The starting design was a 125-residue nanobody against a DUF1292 domain-containing protein. All structures and binding outcomes here were predicted, not measured.

Target: MSVSIKEAAMRRDEEGSYVGKTVFELEGHKAGYEINFFSKKGKDWDYSLSFADEPGSEELFLELDARLEEDDELFDLLLDAALDAEQA

Starting nanobody: QVQLVESGGGSVQAGGSLRLSCAASGSISSINAMGWFRQAPGKEREGVAALRLATGRAYYADSVKGRFTVSLDNAKNTVYLQMNSLKPEDTALYYCAAMQFFREFSDTEANVDYWGQGTQVTVSA

The predicted pose of the binder on its target:
């Protein structure tokens, strides 16, 4: 499954936590997606998935969300895009 | 700006059942998971159960699997914890929790953004 990264960012909030974002498209999916990342110390990462612009297929969204939970390769690819975008 | 209100706690004999409710209000569109933690006297607060709101997938601590069930009523923005076959060791202050970000179930509270006030559950032998 091909992933196309459209935008990525990572910042520190007022408490020093990491807040990141990767906007991406997947081959076979009509809608684009936004994944938002959160980590207190940069070690354990949690996420929130949404459509980037217009809503797409709910079925495909739920399949992707389930995959992001269990597929470390996909998750790390999207997270690394956001981490690489961080500026010191 | 998310408020969580628990109800349903109380006292019951071992083997009994209780159902906890947690009504969420405020800026709830940002919440991706809700769950339950508990704290017994002299112990650390621990995760009990959690639910991903979008998928309805539920997670449980090993100590409660098969006895507790977490569920959601989307129309009321209310999460429930059905507790069956209660044991004295289930005695604790039970807290509703909401998480804006969630990937893996954990018995730590690091990713909890909002807490309820807690409701007491007491199970007598």

Numbering runs sequentially along each chain, not by an antibody scheme. The nanobody's CDR3 lay along the target strand containing Tyr47, with binder Phe101 against the sheet and Arg103 reaching target Asp72. In CDR2, Arg52 and Arg57 faced an acidic target helix. Each variant was made from the best design so far, the parent.

## Variant 1

Asn32His (CDR1) replaced a hydrogen-bond partner of target Ser48. Thr55Phe (CDR2) and Ala110Gly (CDR3) changed residues that grazed target Leu62 and Asp65, and Lys40, respectively. The set seemed to diminish predicted affinity greatly. No reliable pose emerged, leaving the cause open.

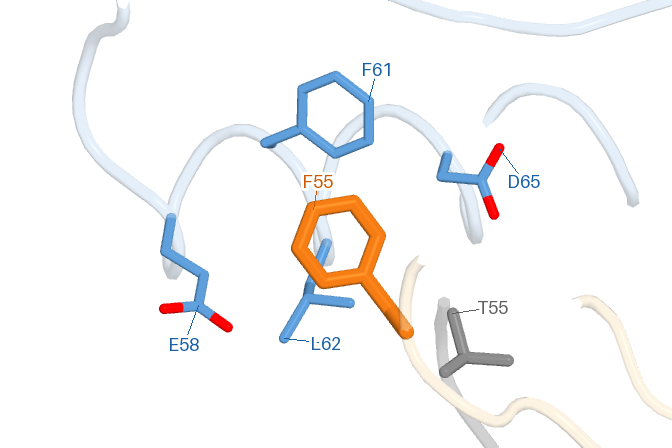
Thr55Phe near target Glu58, Phe61, Leu62 and Asp65, with the old side chain gray, the new one orange and target residues blue. Here and below, any dashes link polar atoms that lie close in one sampled model; the text goes by what most predictions agree on, which may be fewer bonds.

## Variant 2

Arg52Asn replaced an arginine that hydrogen-bonded to target Tyr47, salt-bridged Asp65 and lay against Glu69, while Thr55Pro changed a light helix contact. What the pair did to predicted binding was reduce it sharply. The pose was uncertain, but short, neutral asparagine cannot make that salt bridge, and proline may have strained the loop.

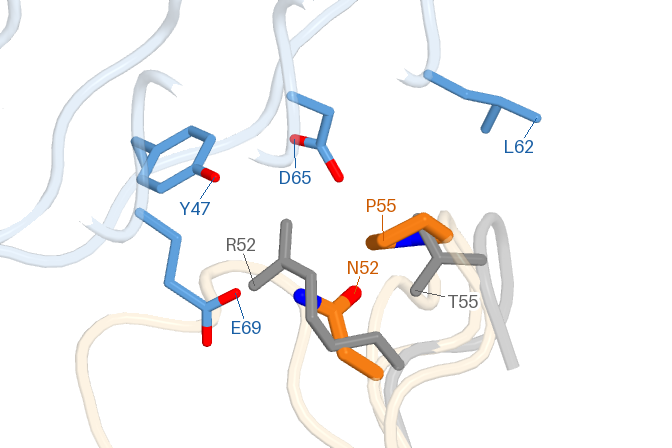
Arg52Asn and Thr55Pro overlaid on the parent's pose, near target Tyr47, Asp65 and Glu69.

## Variant 3

Arg52Lys changed the same arginine, Ala54Tyr a residue brushing target Leu62, and Phe102Ile one paired backbone to backbone with target Tyr47. Computed affinity turned out much lower, without a dependable pose. Lysine keeps the charge but lacks arginine's branched hydrogen-bonding group, though either other edit could have been responsible.

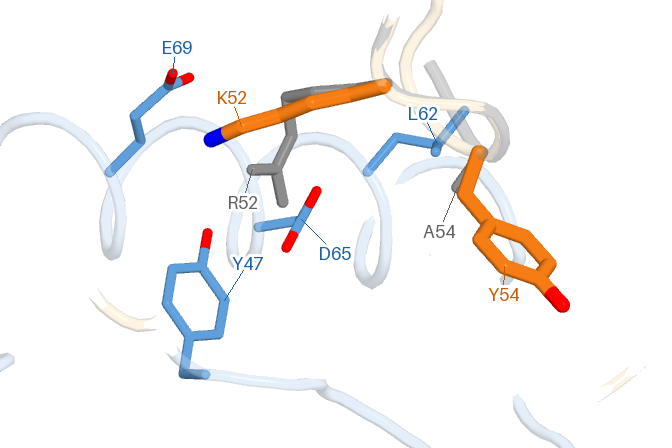
Arg52Lys and Ala54Tyr overlaid on the parent's pose, near target Tyr47, Leu62 and Asp65.

## Variant 4

Arg57Asp replaced the salt-bridge partner of target Glu69 and Glu70. Phe101Leu replaced a ring resting on target Asn36 to Phe38 and Asp46 to Ser48. The pair was predicted to be highly detrimental, and the complex was poorly defined. Aspartate would probably repel the acidic helix, and leucine would cover less sheet.

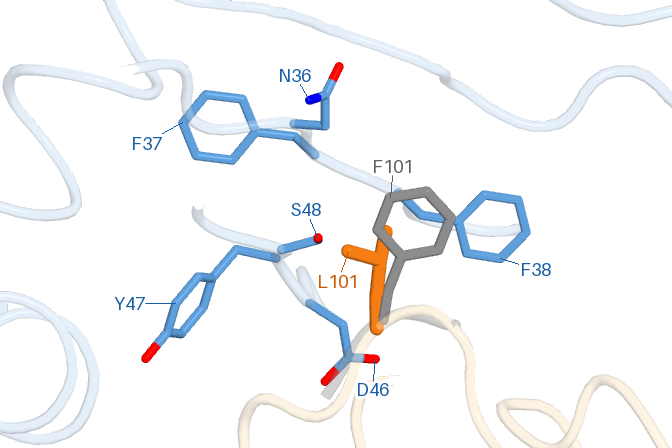
Phe101Leu overlaid on the parent's pose, near target Phe37, Phe38 and Tyr47.

## Variant 5

Thr55Phe and Ala110Gly again changed two light contacts, now with Asp107Asn at a CDR3 position lacking a steady partner. The set seemed to enhance predicted affinity greatly and became the parent.

Phe55 lay against target Asp65, Ala66 and Glu69, Gly110 skimmed Phe38 and Lys40, and Asn107 remained free. Binder Asn32 lost its bond to target Ser48. Added helix coverage and less negative charge may both have helped. The contrast with variant 1 suggests that His32 hurt there, that Asn107 helped here, or both.

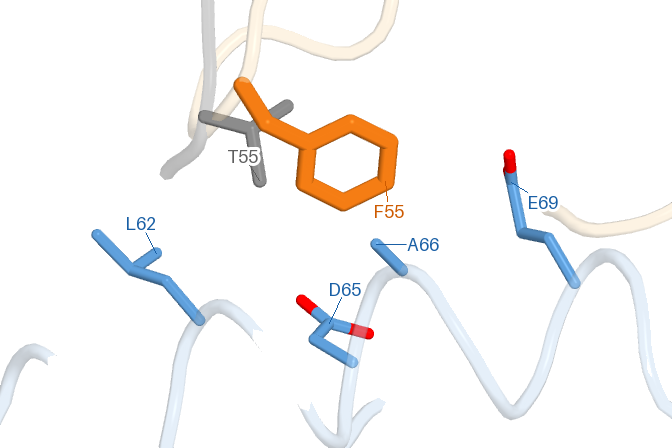
Thr55Phe near target Leu62, Asp65, Ala66 and Glu69.

## Variant 6

Glu104Ser changed a residue that sat near the like charge of target Asp44 and bonded through its backbone to Asp46. Asn107Ser changed a free side chain, and Gly110Ala a glancing contact. Their effect on modelled binding was a large reduction.

Ser104 only grazed target Asp46, while Ser107 hydrogen-bonded to it. Ser107 and Ala110 both met target Asp44, and Phe55 shifted toward Phe61. These contacts do not readily explain the loss.

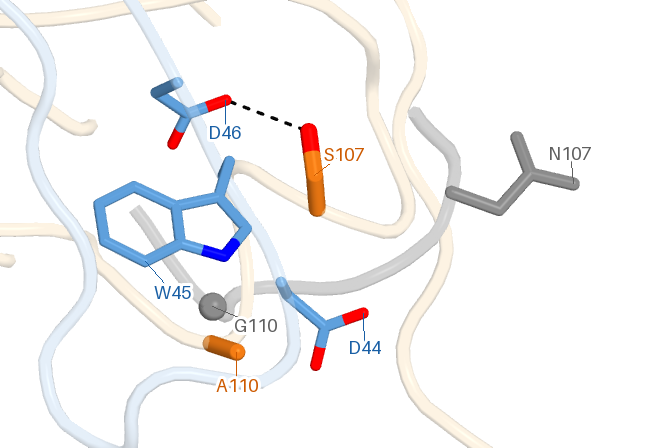
Asn107Ser and Gly110Ala near target Asp44, Trp45 and Asp46, with the parent overlaid on the variant's pose.

## Variant 7

Tyr59Ile removed a CDR2 hydrogen bond to target Glu69, Glu104Thr replaced the acid near target Asp44, and Ser106Lys changed a residue with no steady contact. Predicted affinity turned out higher, and all three were carried forward.

Ile59 rested on target Glu69, Thr104 brushed Asp46 and Glu69, and Lys106 stayed free. In this new parent, Phe55 sat on target Phe51, Glu58, Phe61 and Leu62, and Asn107 engaged Asp44 to Asp46. A more positive CDR3 may suit this acidic surface, although removing Glu104 had not been enough in variant 6.

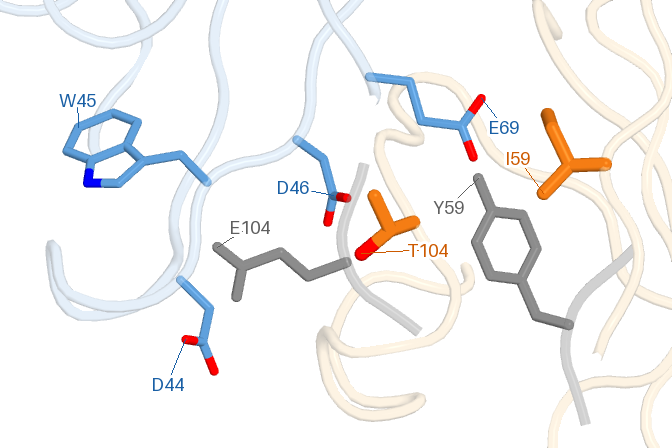
Glu104Thr and Tyr59Ile near target Asp44, Asp46 and Glu69.

## Variant 8

Phe102Leu changed the backbone partner of target Tyr47. Asn107Ile replaced an amide that touched target Asp44 and hydrogen-bonded to Asp46 and the Trp45 backbone. The pair was expected to be very harmful to binding, and no trustworthy pose formed. Isoleucine's side chain cannot make those bonds, and Phe102 may have helped shape the loop.

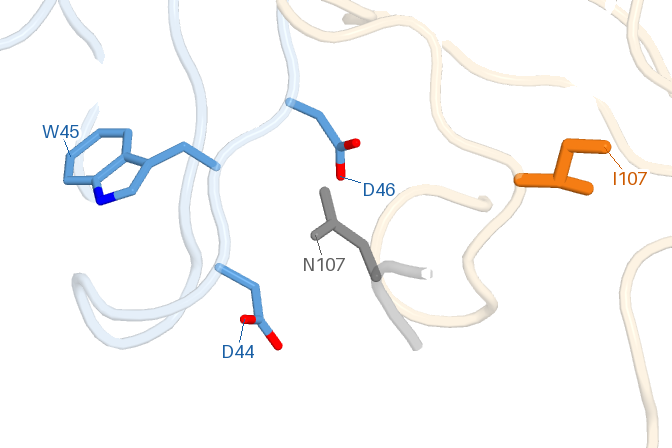
Asn107Ile overlaid on the parent's pose, near target Asp44, Trp45 and Asp46.

## Variant 9

Phe55Thr removed the ring from the patch around target Phe61, Asn107Ser shortened the partner of target Trp45 and Asp46, and Gly110Ala changed a residue whose backbone bonded to target Lys40. The set seemed to diminish computed affinity severely.

Thr55 kept target Phe61 and Leu62 and hydrogen-bonded to Asp65, but no longer reached Phe51 or Glu58. Ser107 had no steady contact, and Ala110 only grazed Lys40. Less burial and fewer CDR3 bonds were plausible causes, and the Ser107 and Ala110 combination had also fared badly in variant 6.

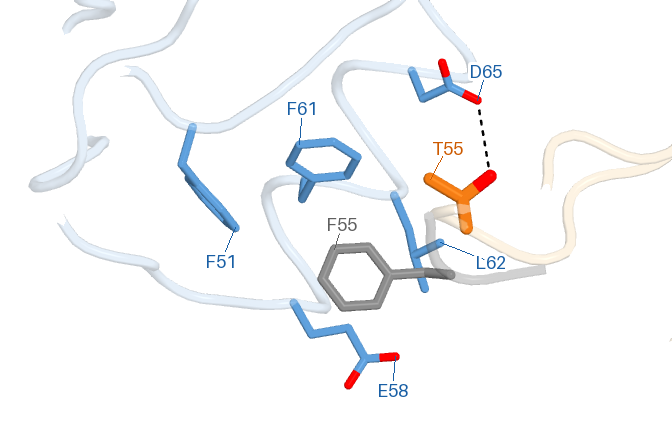
Phe55Thr near target Phe51, Phe61, Leu62 and Asp65.

## Variant 10

Arg52Phe replaced the arginine linking target Tyr47, Asp65 and Glu69. Thr108Leu changed a slight contact with target Asp44, and Asn111Ser a residue that lay on Phe38 and hydrogen-bonded to Asp46. What these did to predicted binding was weaken it greatly, leaving no credible pose. Lost salt bridges were a likely contributor, though Arg52 was never edited alone.

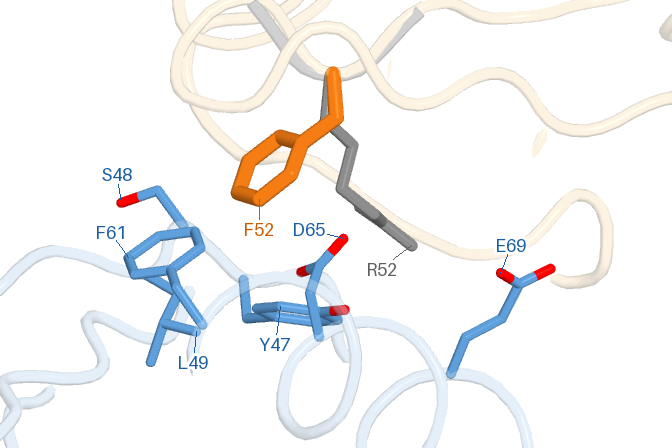
Arg52Phe overlaid on the parent's pose, near target Tyr47, Asp65 and Glu69.

## Variant 11

Phe55Ile replaced the ring beside target Phe61. Arg57Val replaced an arginine that now lay along target Leu62, Asp65 and Ala66 and salt-bridged Asp65 and Glu69. Modelled affinity turned out far lower, with the pose unresolved. Short, branched side chains presumably supplied neither the ring's coverage nor the arginine's reach and charge.

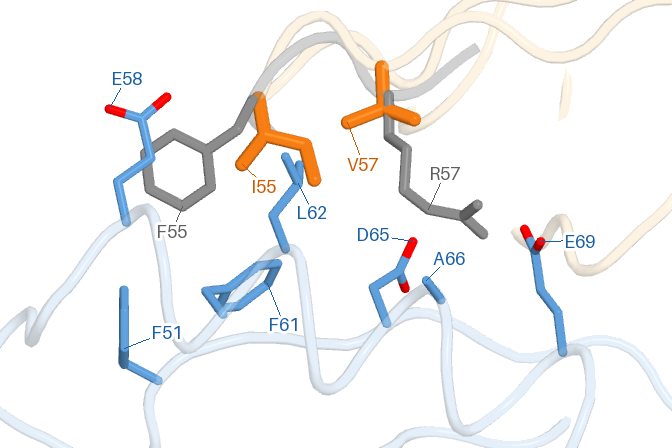
Phe55Ile and Arg57Val near target Phe61, Leu62, Asp65 and Glu69.

## Variant 12

Ile59Phe enlarged a contact with target Glu69, and Phe101Trp enlarged the ring on the target sheet. The pair was predicted to be strongly detrimental. Both new rings kept the old partners, while binder Arg57 lost its bond to the target Asp65 backbone. Extra bulk may have disturbed the fit, but the contacts explain little of so large a drop.

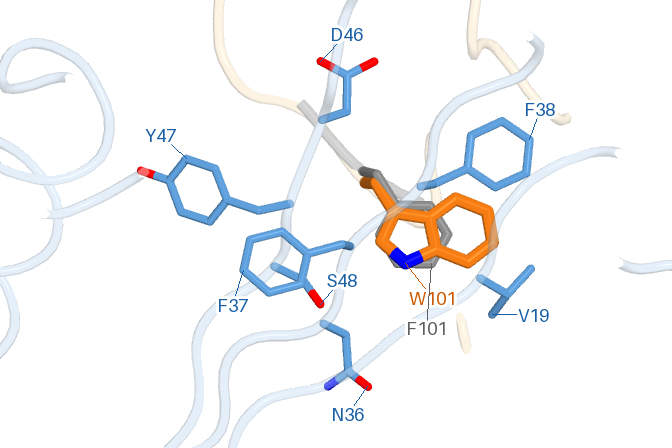
Phe101Trp near target Asn36, Phe37, Phe38 and Tyr47.

## Variant 13

Ala33Val (CDR1) and Ala58Pro (CDR2) changed residues without steady target contacts. They seemed to enhance predicted affinity, and the variant became the parent. Neither new residue engaged the target, and some packing by binder Asn32, Ala54 and Asn111 was lost. The contacts do not account for the gain, though these more constrained residues may have steadied the loops.

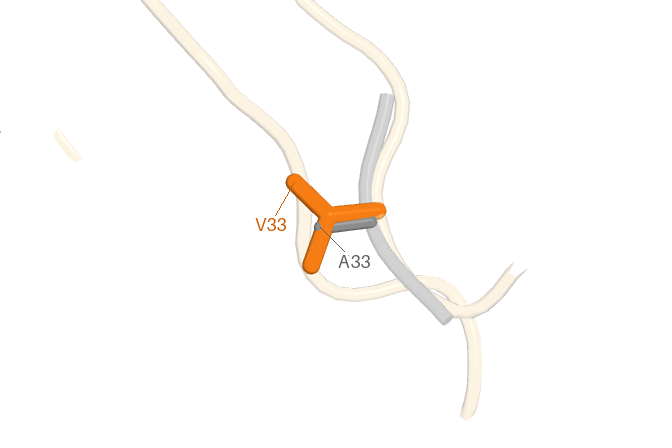
Ala33Val, with no target residue close enough to be drawn.

## Variant 14

Asn32Thr changed a residue now just brushing target Ser48, and Phe101Leu again removed the ring from the sheet. Their effect on computed binding was a steep reduction, with no reliable pose. Leu101 was shared with variant 4, which suggests, without isolating it, that the ring mattered.

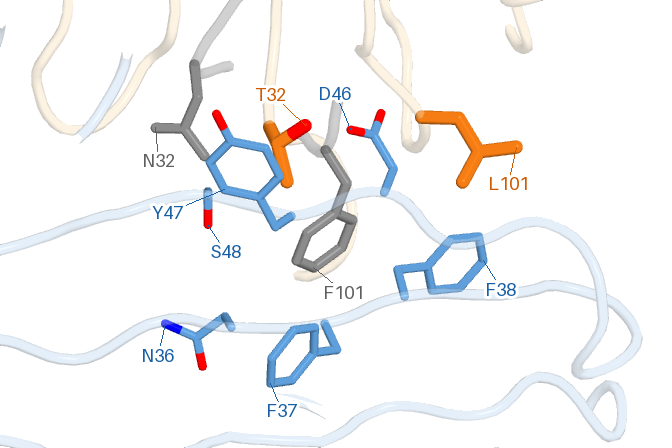
Phe101Leu and Asn32Thr near target Phe38, Tyr47 and Ser48.

## Variant 15

Phe55Trp enlarged the ring beside target Phe61, Arg57Ser removed salt bridges to target Asp65 and Glu69, and Phe102Tyr added a hydroxyl to the backbone partner of target Tyr47. Expected affinity turned out much lower, and the placement was uncertain. Losing Arg57's charge could explain this, as with aspartate and valine, but the larger rings may also have contributed.

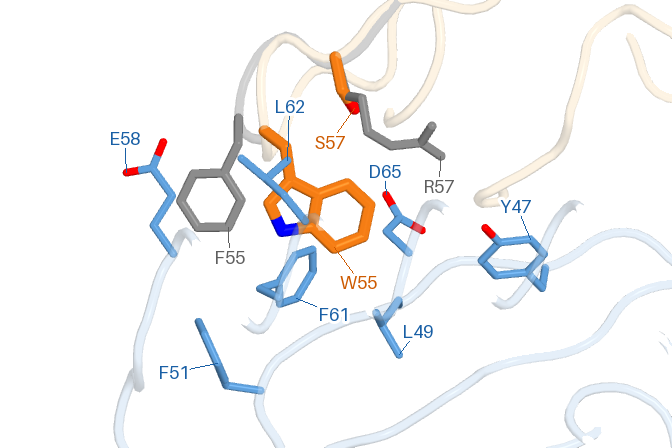
Phe55Trp and Arg57Ser overlaid on the parent's pose, near target Phe51, Phe61 and Asp65.

## Variant 16

Thr108Glu changed a residue now without steady contact, and Asn111Glu one that touched target Phe38 and hydrogen-bonded to Asp46. The pair was predicted to be roughly neutral, so the parent stayed.

Glu108 salt-bridged target Lys43 and made a backbone bond to Asp44, but also sat near that residue's negative charge. Glu111 kept Phe38 and lost the Asp46 bond. Gains and costs may have cancelled.

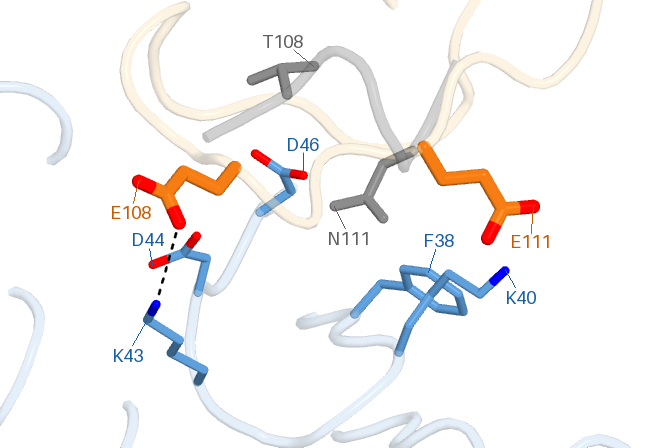
Asn111Glu and Thr108Glu near target Phe38, Lys43, Asp44 and Asp46.

## Variant 17

Ile59Pro changed the residue resting on target Glu69, and Asn111Gly removed the side chain meeting target Phe38 and Asp46. The pair seemed to diminish predicted affinity greatly. Pro59 only skimmed Glu69 and Gly111 only skimmed Asp46, while binder Arg57 lost its packing on target Leu62 and Asp65 and its Asp65 salt bridge. Proline may have distorted CDR2, and glycine left Phe38 without this partner.

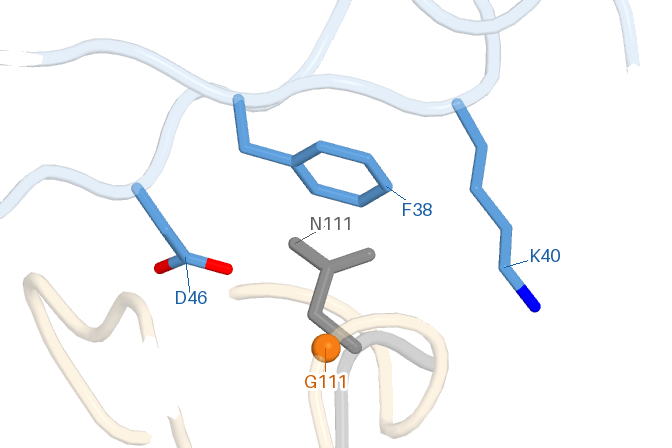
Asn111Gly near target Phe38, Lys40 and Asp46.

## What the target wants

Variant 13 was best overall, with a confidently modelled interface and far better predicted binding than the start. It carried Ala33Val, Thr55Phe, Ala58Pro, Tyr59Ile, Glu104Thr, Ser106Lys, Asp107Asn and Ala110Gly.

Final nanobody: QVQLVESGGGSVQAGGSLRLSCAASGSISSINVMGWFRQAPGKEREGVAALRLAFGRPIYADSVKGRFTVSLDNAKNTVYLQMNSLKPEDTALYYCAAMQFFRTFKNTEGNVDYWGQGTQVTVSA

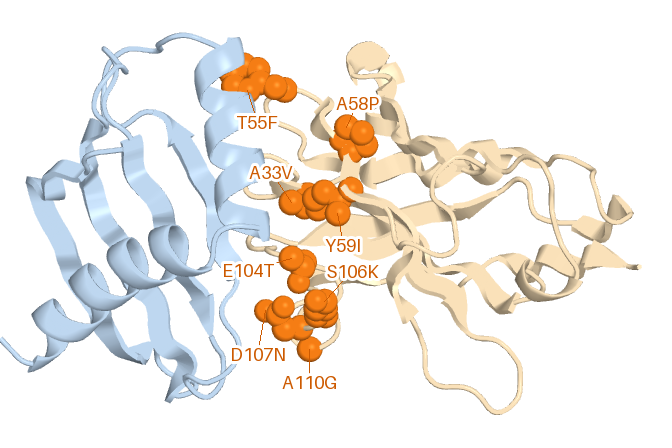
The final complex, with the target pale blue, the binder pale orange and side chains differing from the start as orange spheres.

On the helical side, the predictions favored arginines at binder positions 52 and 57 to pair with target Asp65 and Glu69, phenylalanine at 55 on the Phe51, Phe61 and Leu62 patch, and isoleucine at 59 against Glu69.

Along the sheet, they favored phenylalanine at binder position 101 for packing and at 102, whose backbone paired with target Tyr47. Binder Arg103, never edited, tied target Asp46 and Tyr47 to Leu68, Asp72 and Phe75. Neutral polar residues at binder positions 104 and 107 suited the acidic surroundings, with Asn107 bonding to target Trp45 and Asp46. Glycine was favored at 110, as was a side chain at 111 long enough to reach target Phe38.

The predictions argued against replacing either CDR2 arginine, resizing the phenylalanines, or combining Ser107 with Ala110, while added acids at 108 and 111 brought no net gain. Every variant combined edits, so these preferences remain inferences about individual positions.